The target is the nickel-binding C-terminal domain of a bacterial NikR transcription factor.

Target sequence: MSKRVGFVGIIIEDRKKAAHAVNEILSEHAEIIVARVGLPYRERGCSVITLIVDATTDELGALTGRLGALDGVTVKSGLTKQSPS

Starting antibody Fv: VH: QVQLVQSGAEVKKPGASVKVSCKASGYTFTDYRMNWVRQATGQGLEWMGWMLPNHGFAGYAQKFQGRVTMTRNTSISTAYMELSSLRSEDTAVYYCARLGVSPLDKNLSRSGVWGQGTTVTVSS VL: QSVLTQPPSVSAAPGQKVTISCSGSSSNIGINAIYWYQQLPGTAPKLLIYSNDKRLSGIPDRFSGSKSGTSATLGITGLQTGDEADYYCGTVDLTGLIRRVFGGGTKLTVL

Co-folded model of the target and the binder:
Amino acid sequence: MSKRVGFVGIIIEDRKKAAHAVNEILSEHAEIIVARVGLPYRERGCSVITLIVDATTDELGALTGRLGALDGVTVKSGLTKQSPS
Amino acid sequence: QVQLVQSGAEVKKPGASVKVSCKASGYTFTDYRMNWVRQATGQGLEWMGWMLPNHGFAGYAQKFQGRVTMTRNTSISTAYMELSSLRSEDTAVYYCARLGVSPLDKNLSRSGVWGQGTTVTVSS
Amino acid sequence: QSVLTQPPSVSAAPGQKVTISCSGSSSNIGINAIYWYQQLPGTAPKLLIYSNDKRLSGIPDRFSGSKSGTSATLGITGLQTGDEADYYCGTVDLTGLIRRVFGGGTKLTVL
Repeated sequence: MSKRVGFVGIIIEDRKKAAHAVNEILSEHAEIIVARVGLPYRERGCSVITLIVDATTDELGALTGRLGALDGVTVKSGLTKQSPS
Repeated sequence: QVQLVQSGAEVKKPGASVKVSCKASGYTFTDYRMNWVRQATGQGLEWMGWMLPNHGFAGYAQKFQGRVTMTRNTSISTAYMELSSLRSEDTAVYYCARLGVSPLDKNLSRSGVWGQGTTVTVSS
Repeated sequence: QSVLTQPPSVSAAPGQKVTISCSGSSSNIGINAIYWYQQLPGTAPKLLIYSNDKRLSGIPDRFSGSKSGTSATLGITGLQTGDEADYYCGTVDLTGLIRRVFGGGTKLTVL
């Protein structure tokens, strides 16, 4: 299984107080994270995090599965097609 | 067994460039981020940047932005760090390293591996 | 100036225990995983502890890590002369492009 470039979108509902748990999980998966941008969106009561990742499908699934299990956290992700060698 | 084997010591004059190589073996080179870290004599560890061997993206510490280039040749599983406009303050041991651990690593002996170091001396 | 602060040196006798602290802030240690590295004299560093408190395979259980608030601690019990080394804490910085951060290092002397 080879690494592919991808993205992860994370929406955290402010009232569920999940931000600390999200940050802990991201730091444990730092090996696949290339970049992170966050935006608090107070008018909608949420925060948005976007990641650029370089990951296998199993690595991405492990990250998104842990994030998605958190109450108040929505995750969407995608990987490019098979990377050139 | 995982190894990172670096090129030999270099002596350079101020203003020159140096290119250090790091040959990986015992694992799939393109699957893991490669970091470069340096250490001046009697000093601590200084992170310089990382490079993703699969597609060649690199991220550099701000201090080195504009002077450092990190590349690779995937056909020989080798990473490179080139530092230009050398100064005496660049005299250090330069390491390539895999610094982190993935939660999915089934063989943790493949994680946290450092090269043996390459001494670069900049003197007139 | 390192953003992670370690004491410059610590010492203890063989058989004793020692702790090495790593102080930071709520924006680094408080939310990011902590790593510990050992550098024996004349050698490259090696990873001891990852994810705050997990030992890498092959590392004896007399090495331990912990994190509380804005501080992390490496503990070493049953000190041996072979433990004499420099010890570095490290973390990740996930703001923008990911970066690595090291503490200034602590020299352990076994007397």

Every structure and binding effect described here was computed, not measured, and should be read as a prediction.

Trial 1 made the edit H:p.Arg33Val in CDR-H1, which was predicted to be deleterious. (H: and L: mark the binder's heavy and light chains, target residues have no prefix, and each chain is numbered sequentially.) The arginine had hydrogen-bonded to the backbone of Glu31 and Ile33, whereas valine only grazed Glu31, and a backbone bond from H:Gly100 to Glu31 also disappeared. A short, nonpolar side chain cannot donate hydrogen bonds, which probably explains the loss. The starting design remained the running best.

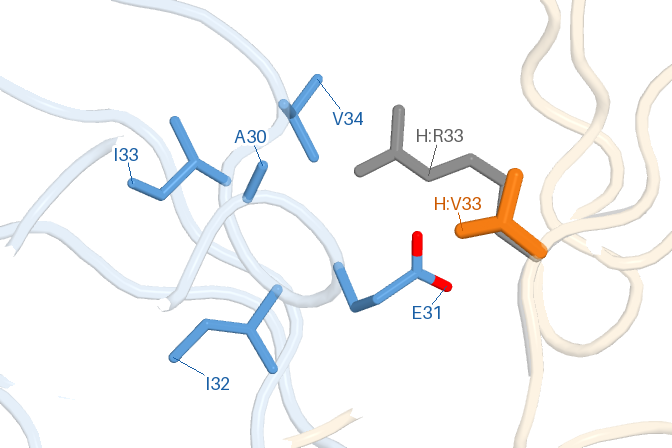
H:p.Arg33Val beside Glu31 and Ile33, with the old side chain in gray, the new one in orange and target residues in blue. Only one of the repeated predictions is pictured each time, with dashes for its possible hydrogen bonds; the text follows the consensus of the predictions, so the two can differ.

Trial 2 combined H:p.Asn54Tyr in CDR-H2 with L:p.Ala33Leu in CDR-L1, and the modelled interaction got stronger. Where asparagine had only brushed the target, tyrosine rested against Ser2 and Lys3. The leucine lost alanine's backbone hydrogen bond to Ser27 but lay against both Ser27 and Glu28. Larger side chains may have filled spare room at both sites, though neither edit was tested alone. Both entered the running best.

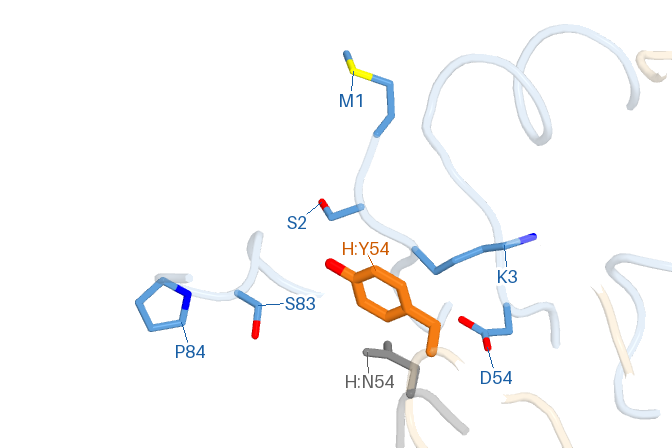
H:p.Asn54Tyr near Ser2, Lys3, Asp54 and Pro84.

In trial 3, L:p.Leu97Ile in CDR-L3 was predicted to be neutral. Leucine had packed against Val34, while its isomer scarcely reached Val34 and Ala35. Close packing from this position therefore seemed dispensable. The edit was not kept.

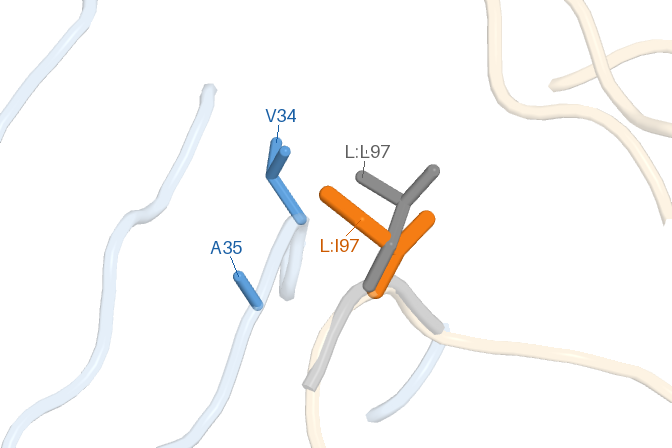
L:p.Leu97Ile next to Val34 and Ala35.

Trial 4 paired H:p.Leu104Pro in CDR-H3 with L:p.Leu97Ile; the result was inferior by the score and was discarded. H:Leu104 had lain on the helical residues Glu59 and Ala62, whereas proline met His29 instead. L:Ile97 again made only glancing contact. Since that edit alone had been neutral, the proline was the likelier cause, perhaps because it abandoned the helix or constrained the loop.

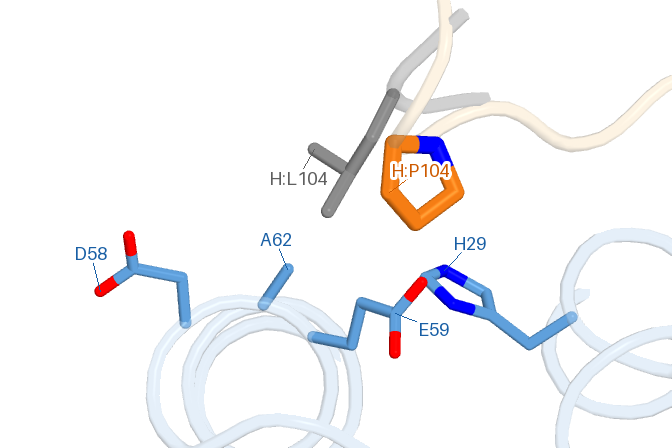
H:p.Leu104Pro with His29, Asp58, Glu59 and Ala62.

With H:p.Phe57Ile and L:p.Leu97Asp in trial 5, the modelled interaction got much weaker. The CDR-H2 phenylalanine had packed against Val5 and the leucine against Val34, but their replacements hardly touched the target. Losing the aromatic ring could be costly, as could placing a charge beside nonpolar Val34, and the trial did not separate these effects. Neither edit was retained.

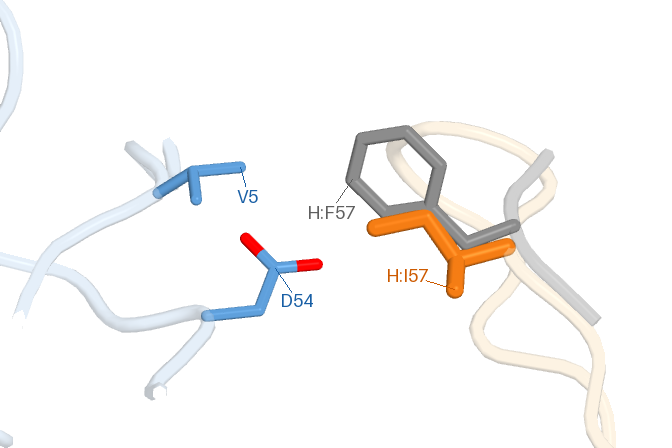
H:p.Phe57Ile near Val5 and Asp54.

Trial 6, H:p.His55Ser in CDR-H2, came out about level with the running best. Histidine had hydrogen-bonded to Asp54 and the Lys3 backbone and leaned on Lys3 and Arg4, while serine merely skimmed Asp54. Nearby, H:Phe57 shifted from Val5 to Val34, and H:Trp50 lost its packing there. Either the histidine's bonds were worth little overall or the rearrangement offset their loss. The running best was unchanged.

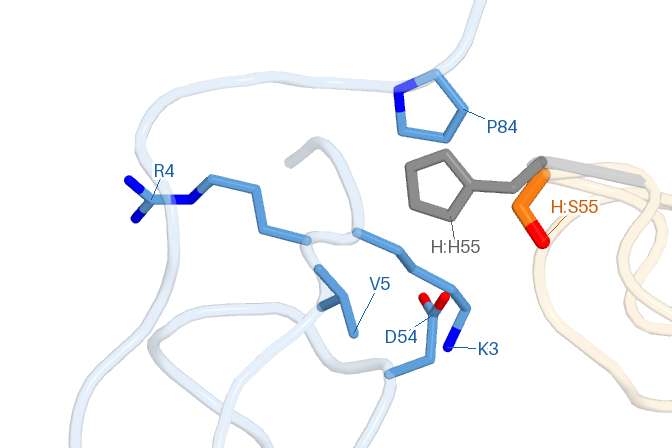
H:p.His55Ser among Lys3, Arg4, Val5 and Asp54.

Trial 7 introduced L:p.Thr95Tyr and L:p.Ile98Tyr into CDR-L3, a pair predicted to be neutral. L:Tyr95 lay against Arg36, which threonine had only grazed. L:Tyr98 traded packing on Ile33 for packing and a hydrogen bond with Glu31, while keeping the backbone-to-backbone bond to Val34. The added contacts brought no net predicted gain, and both edits were dropped.

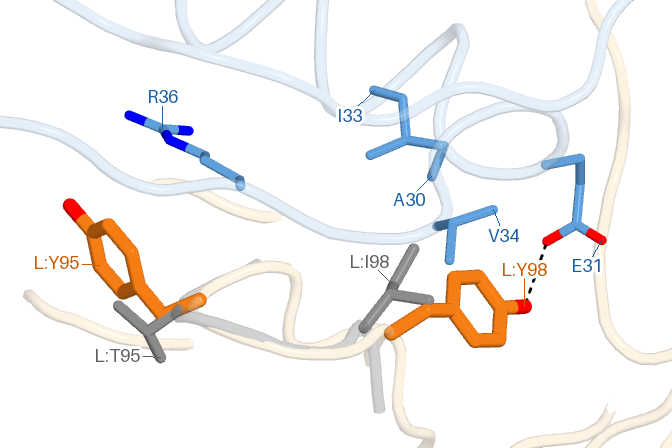
L:p.Thr95Tyr and L:p.Ile98Tyr with Ala30, Glu31, Ile33, Val34 and Arg36.

Trial 8 tested H:p.Trp50Glu in CDR-H2 and was far inferior by the score. Tryptophan had covered Val34, on a target strand, but glutamate made no lasting contact. The hydrogen bond from L:Asn32 to Ser27 and the packing of L:Ile98 on Ala30 went too. A charged group was probably a poor substitute for a broad ring at this hydrophobic patch, and the tryptophan stayed.

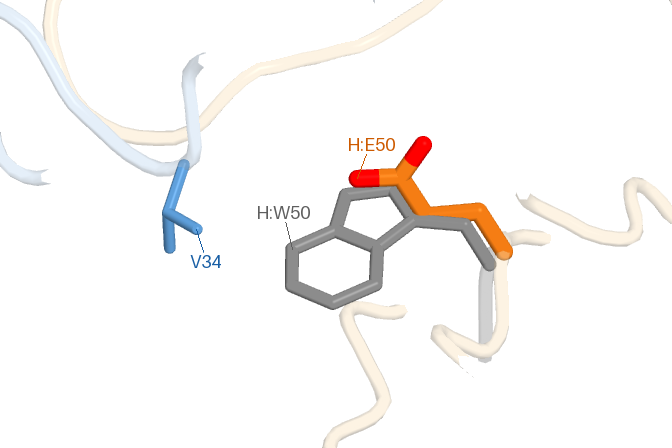
H:p.Trp50Glu and the target's Val34.

In trial 9, L:p.Ile98Thr left the modelled interaction about as strong as before. Isoleucine's packing against Ala30, Ile33 and Val34 gave way to hydrogen bonds from threonine to the backbone of Ile33 and Val34. The main-chain bond to Val34 persisted with isoleucine, tyrosine and threonine alike, which may explain this position's tolerance. The edit was not carried forward.

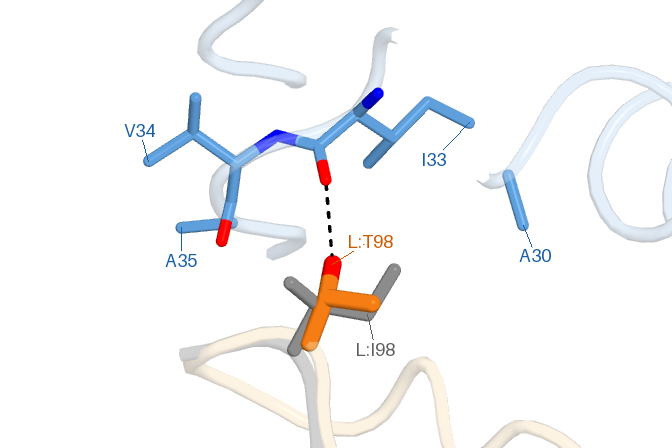
L:p.Ile98Thr beside Ala30, Ile33, Val34 and Ala35.

The edit in trial 10, L:p.Asn28Asp in CDR-L1, was predicted to be beneficial. Neither residue had any stable contact with the target. Elsewhere, the L:Gly30 backbone gained a hydrogen bond to His20 and L:Leu94 settled against Ser27, while L:Ile98 left Ala30. An indirect effect of loop shape or charge is possible, but the contacts do not establish a cause. The aspartate joined the running best.

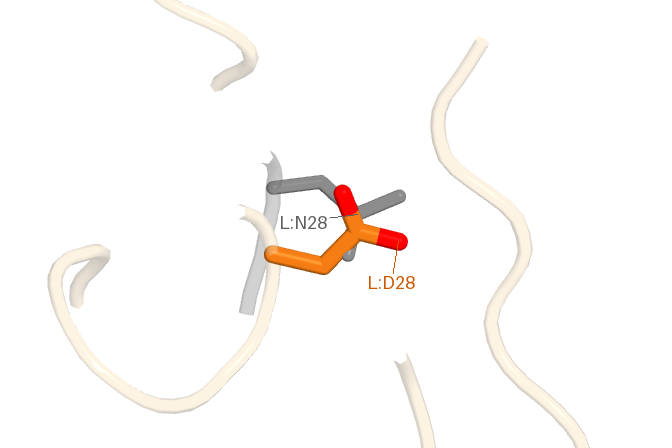
L:p.Asn28Asp, with no target residue close enough to draw.

Trial 11 applied H:p.His55Ser to this new background and was superior by the score. Again, histidine's bonds to Lys3 and Asp54 were lost, and H:Phe57 moved from Val5 to Val34. This time H:Leu52 gained packing against Asp54, and H:Trp50 lost none. The smaller residue may have let its neighbors settle, although the contrast with trial 6 suggests that any benefit depends on context. The serine was carried forward.

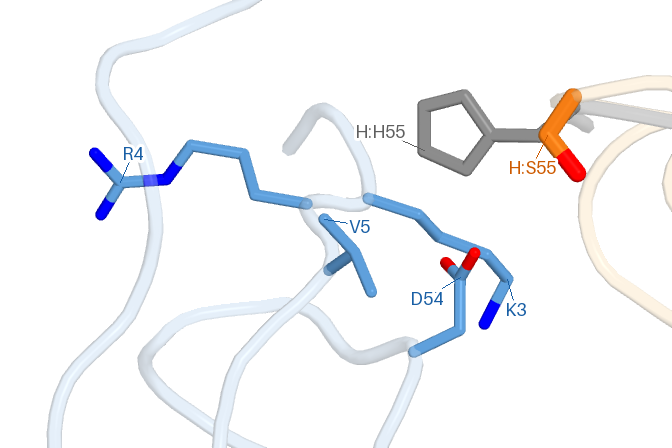
H:p.His55Ser near Lys3, Arg4, Val5 and Asp54.

Trial 12 repeated L:p.Leu97Ile, again with a neutral prediction. Packing on Val34 loosened to a light touch, and L:Ile31 lost its backbone hydrogen bond to Ser27, apparently at little cost. The running best kept its leucine.

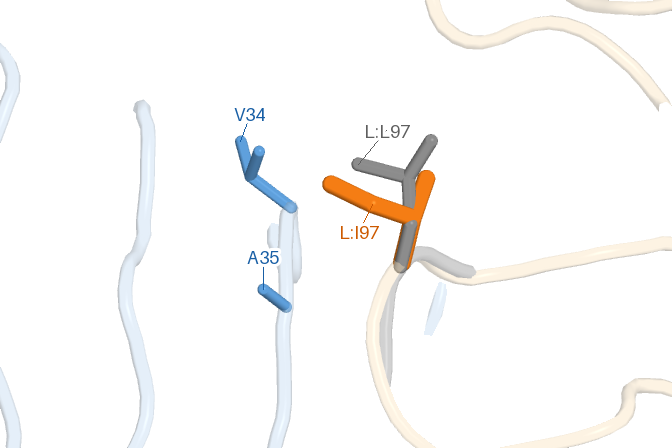
L:p.Leu97Ile alongside Val34 and Ala35.

Trial 13 brought together H:p.Asp31Gln and H:p.Arg33Tyr in CDR-H1, and the modelled interaction weakened. Glutamine kept the backbone bond to Lys3, packed against that residue and bonded to the Met1 backbone. Tyrosine preserved the bond to the Ile33 backbone but only rested against Glu31. As in trial 1, removing arginine near this acidic residue may have hurt, though the glutamine cannot be excluded as a cause. Both edits were set aside.

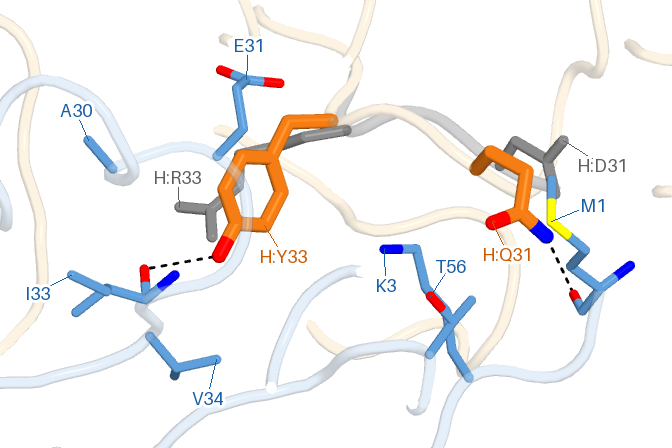
H:p.Asp31Gln and H:p.Arg33Tyr with Met1, Lys3, Glu31 and Ile33.

In trial 14, H:p.Ser55Met was predicted to be deleterious. Serine had hardly met the target, whereas methionine reached Val5. CDR-H3 also gained contacts with Glu31 and Asp58, while L:Ile31 lost its bond to Ser27. These changes do not readily explain the result, although it fits a preference for a small residue here in this background. Serine stayed.

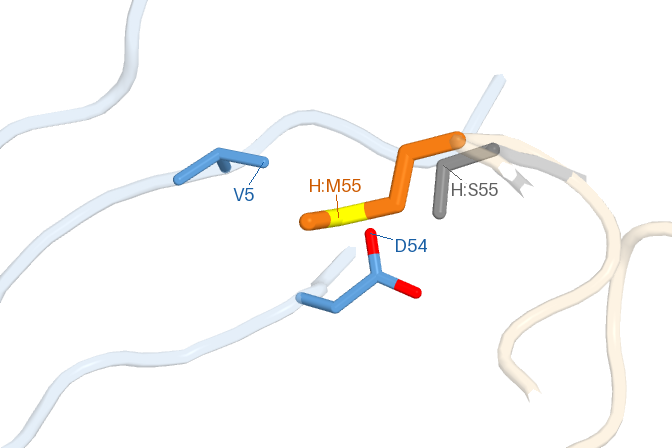
H:p.Ser55Met near Val5 and Asp54.

Trial 15 combined L:p.Leu33Pro with L:p.Leu97Arg and was markedly inferior by the score. Proline kept contact with Ser27 but not Glu28, and arginine only brushed Val34 and Ala35. H:Phe57 also came off Val34, and the L:Ile31 bond to Ser27 was lost. Proline may have distorted CDR-L1, or the charge may have disturbed the hydrophobic patch; neither edit was isolated, and neither was kept.

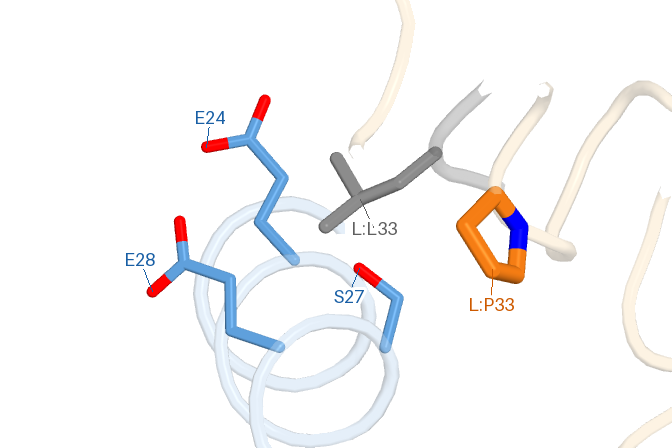
L:p.Leu33Pro beside Glu24, Ser27 and Glu28.

The overall best was the design from trial 11, carrying H:p.Asn54Tyr, H:p.His55Ser, L:p.Asn28Asp and L:p.Ala33Leu. It was far superior to the start by the score, and its interface was predicted with confidence.

Final sequence: VH: QVQLVQSGAEVKKPGASVKVSCKASGYTFTDYRMNWVRQATGQGLEWMGWMLPYSGFAGYAQKFQGRVTMTRNTSISTAYMELSSLRSEDTAVYYCARLGVSPLDKNLSRSGVWGQGTTVTVSS VL: QSVLTQPPSVSAAPGQKVTISCSGSSSDIGINLIYWYQQLPGTAPKLLIYSNDKRLSGIPDRFSGSKSGTSATLGITGLQTGDEADYYCGTVDLTGLIRRVFGGGTKLTVL

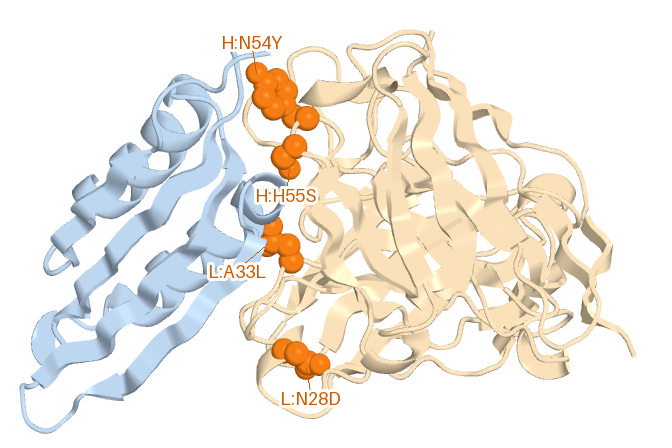
The whole final complex, with the target in pale blue, the binder in pale orange and side chains that differ from the start as orange spheres.

Against this target, the predictions favor a binder that surrounds Val34 with hydrophobic side chains, here H:Trp50, H:Phe57 and L:Leu97, while the CDR-L3 backbone pairs with Val34 and Arg36. Isoleucine is tolerated at L:97, and L:98 accepts varied side chains. Around Glu31, the models favor H:Arg33 as a donor to the target backbone and retain a salt bridge from L:Arg100, which was never varied. They also favor leucine at H:104 against Glu59 and Ala62 and, as a pair, H:Tyr54 against Ser2 and Lys3 with L:Leu33 against Ser27 and Glu28. Aspartate at L:28 and, alongside it, a small serine at H:55 appear to help indirectly.

The predictions argue against replacing H:Arg33 and against charged residues around Val34, most clearly at H:50. Charges at L:97 and prolines at H:104 or L:33 also look unfavorable, although that evidence comes from paired edits.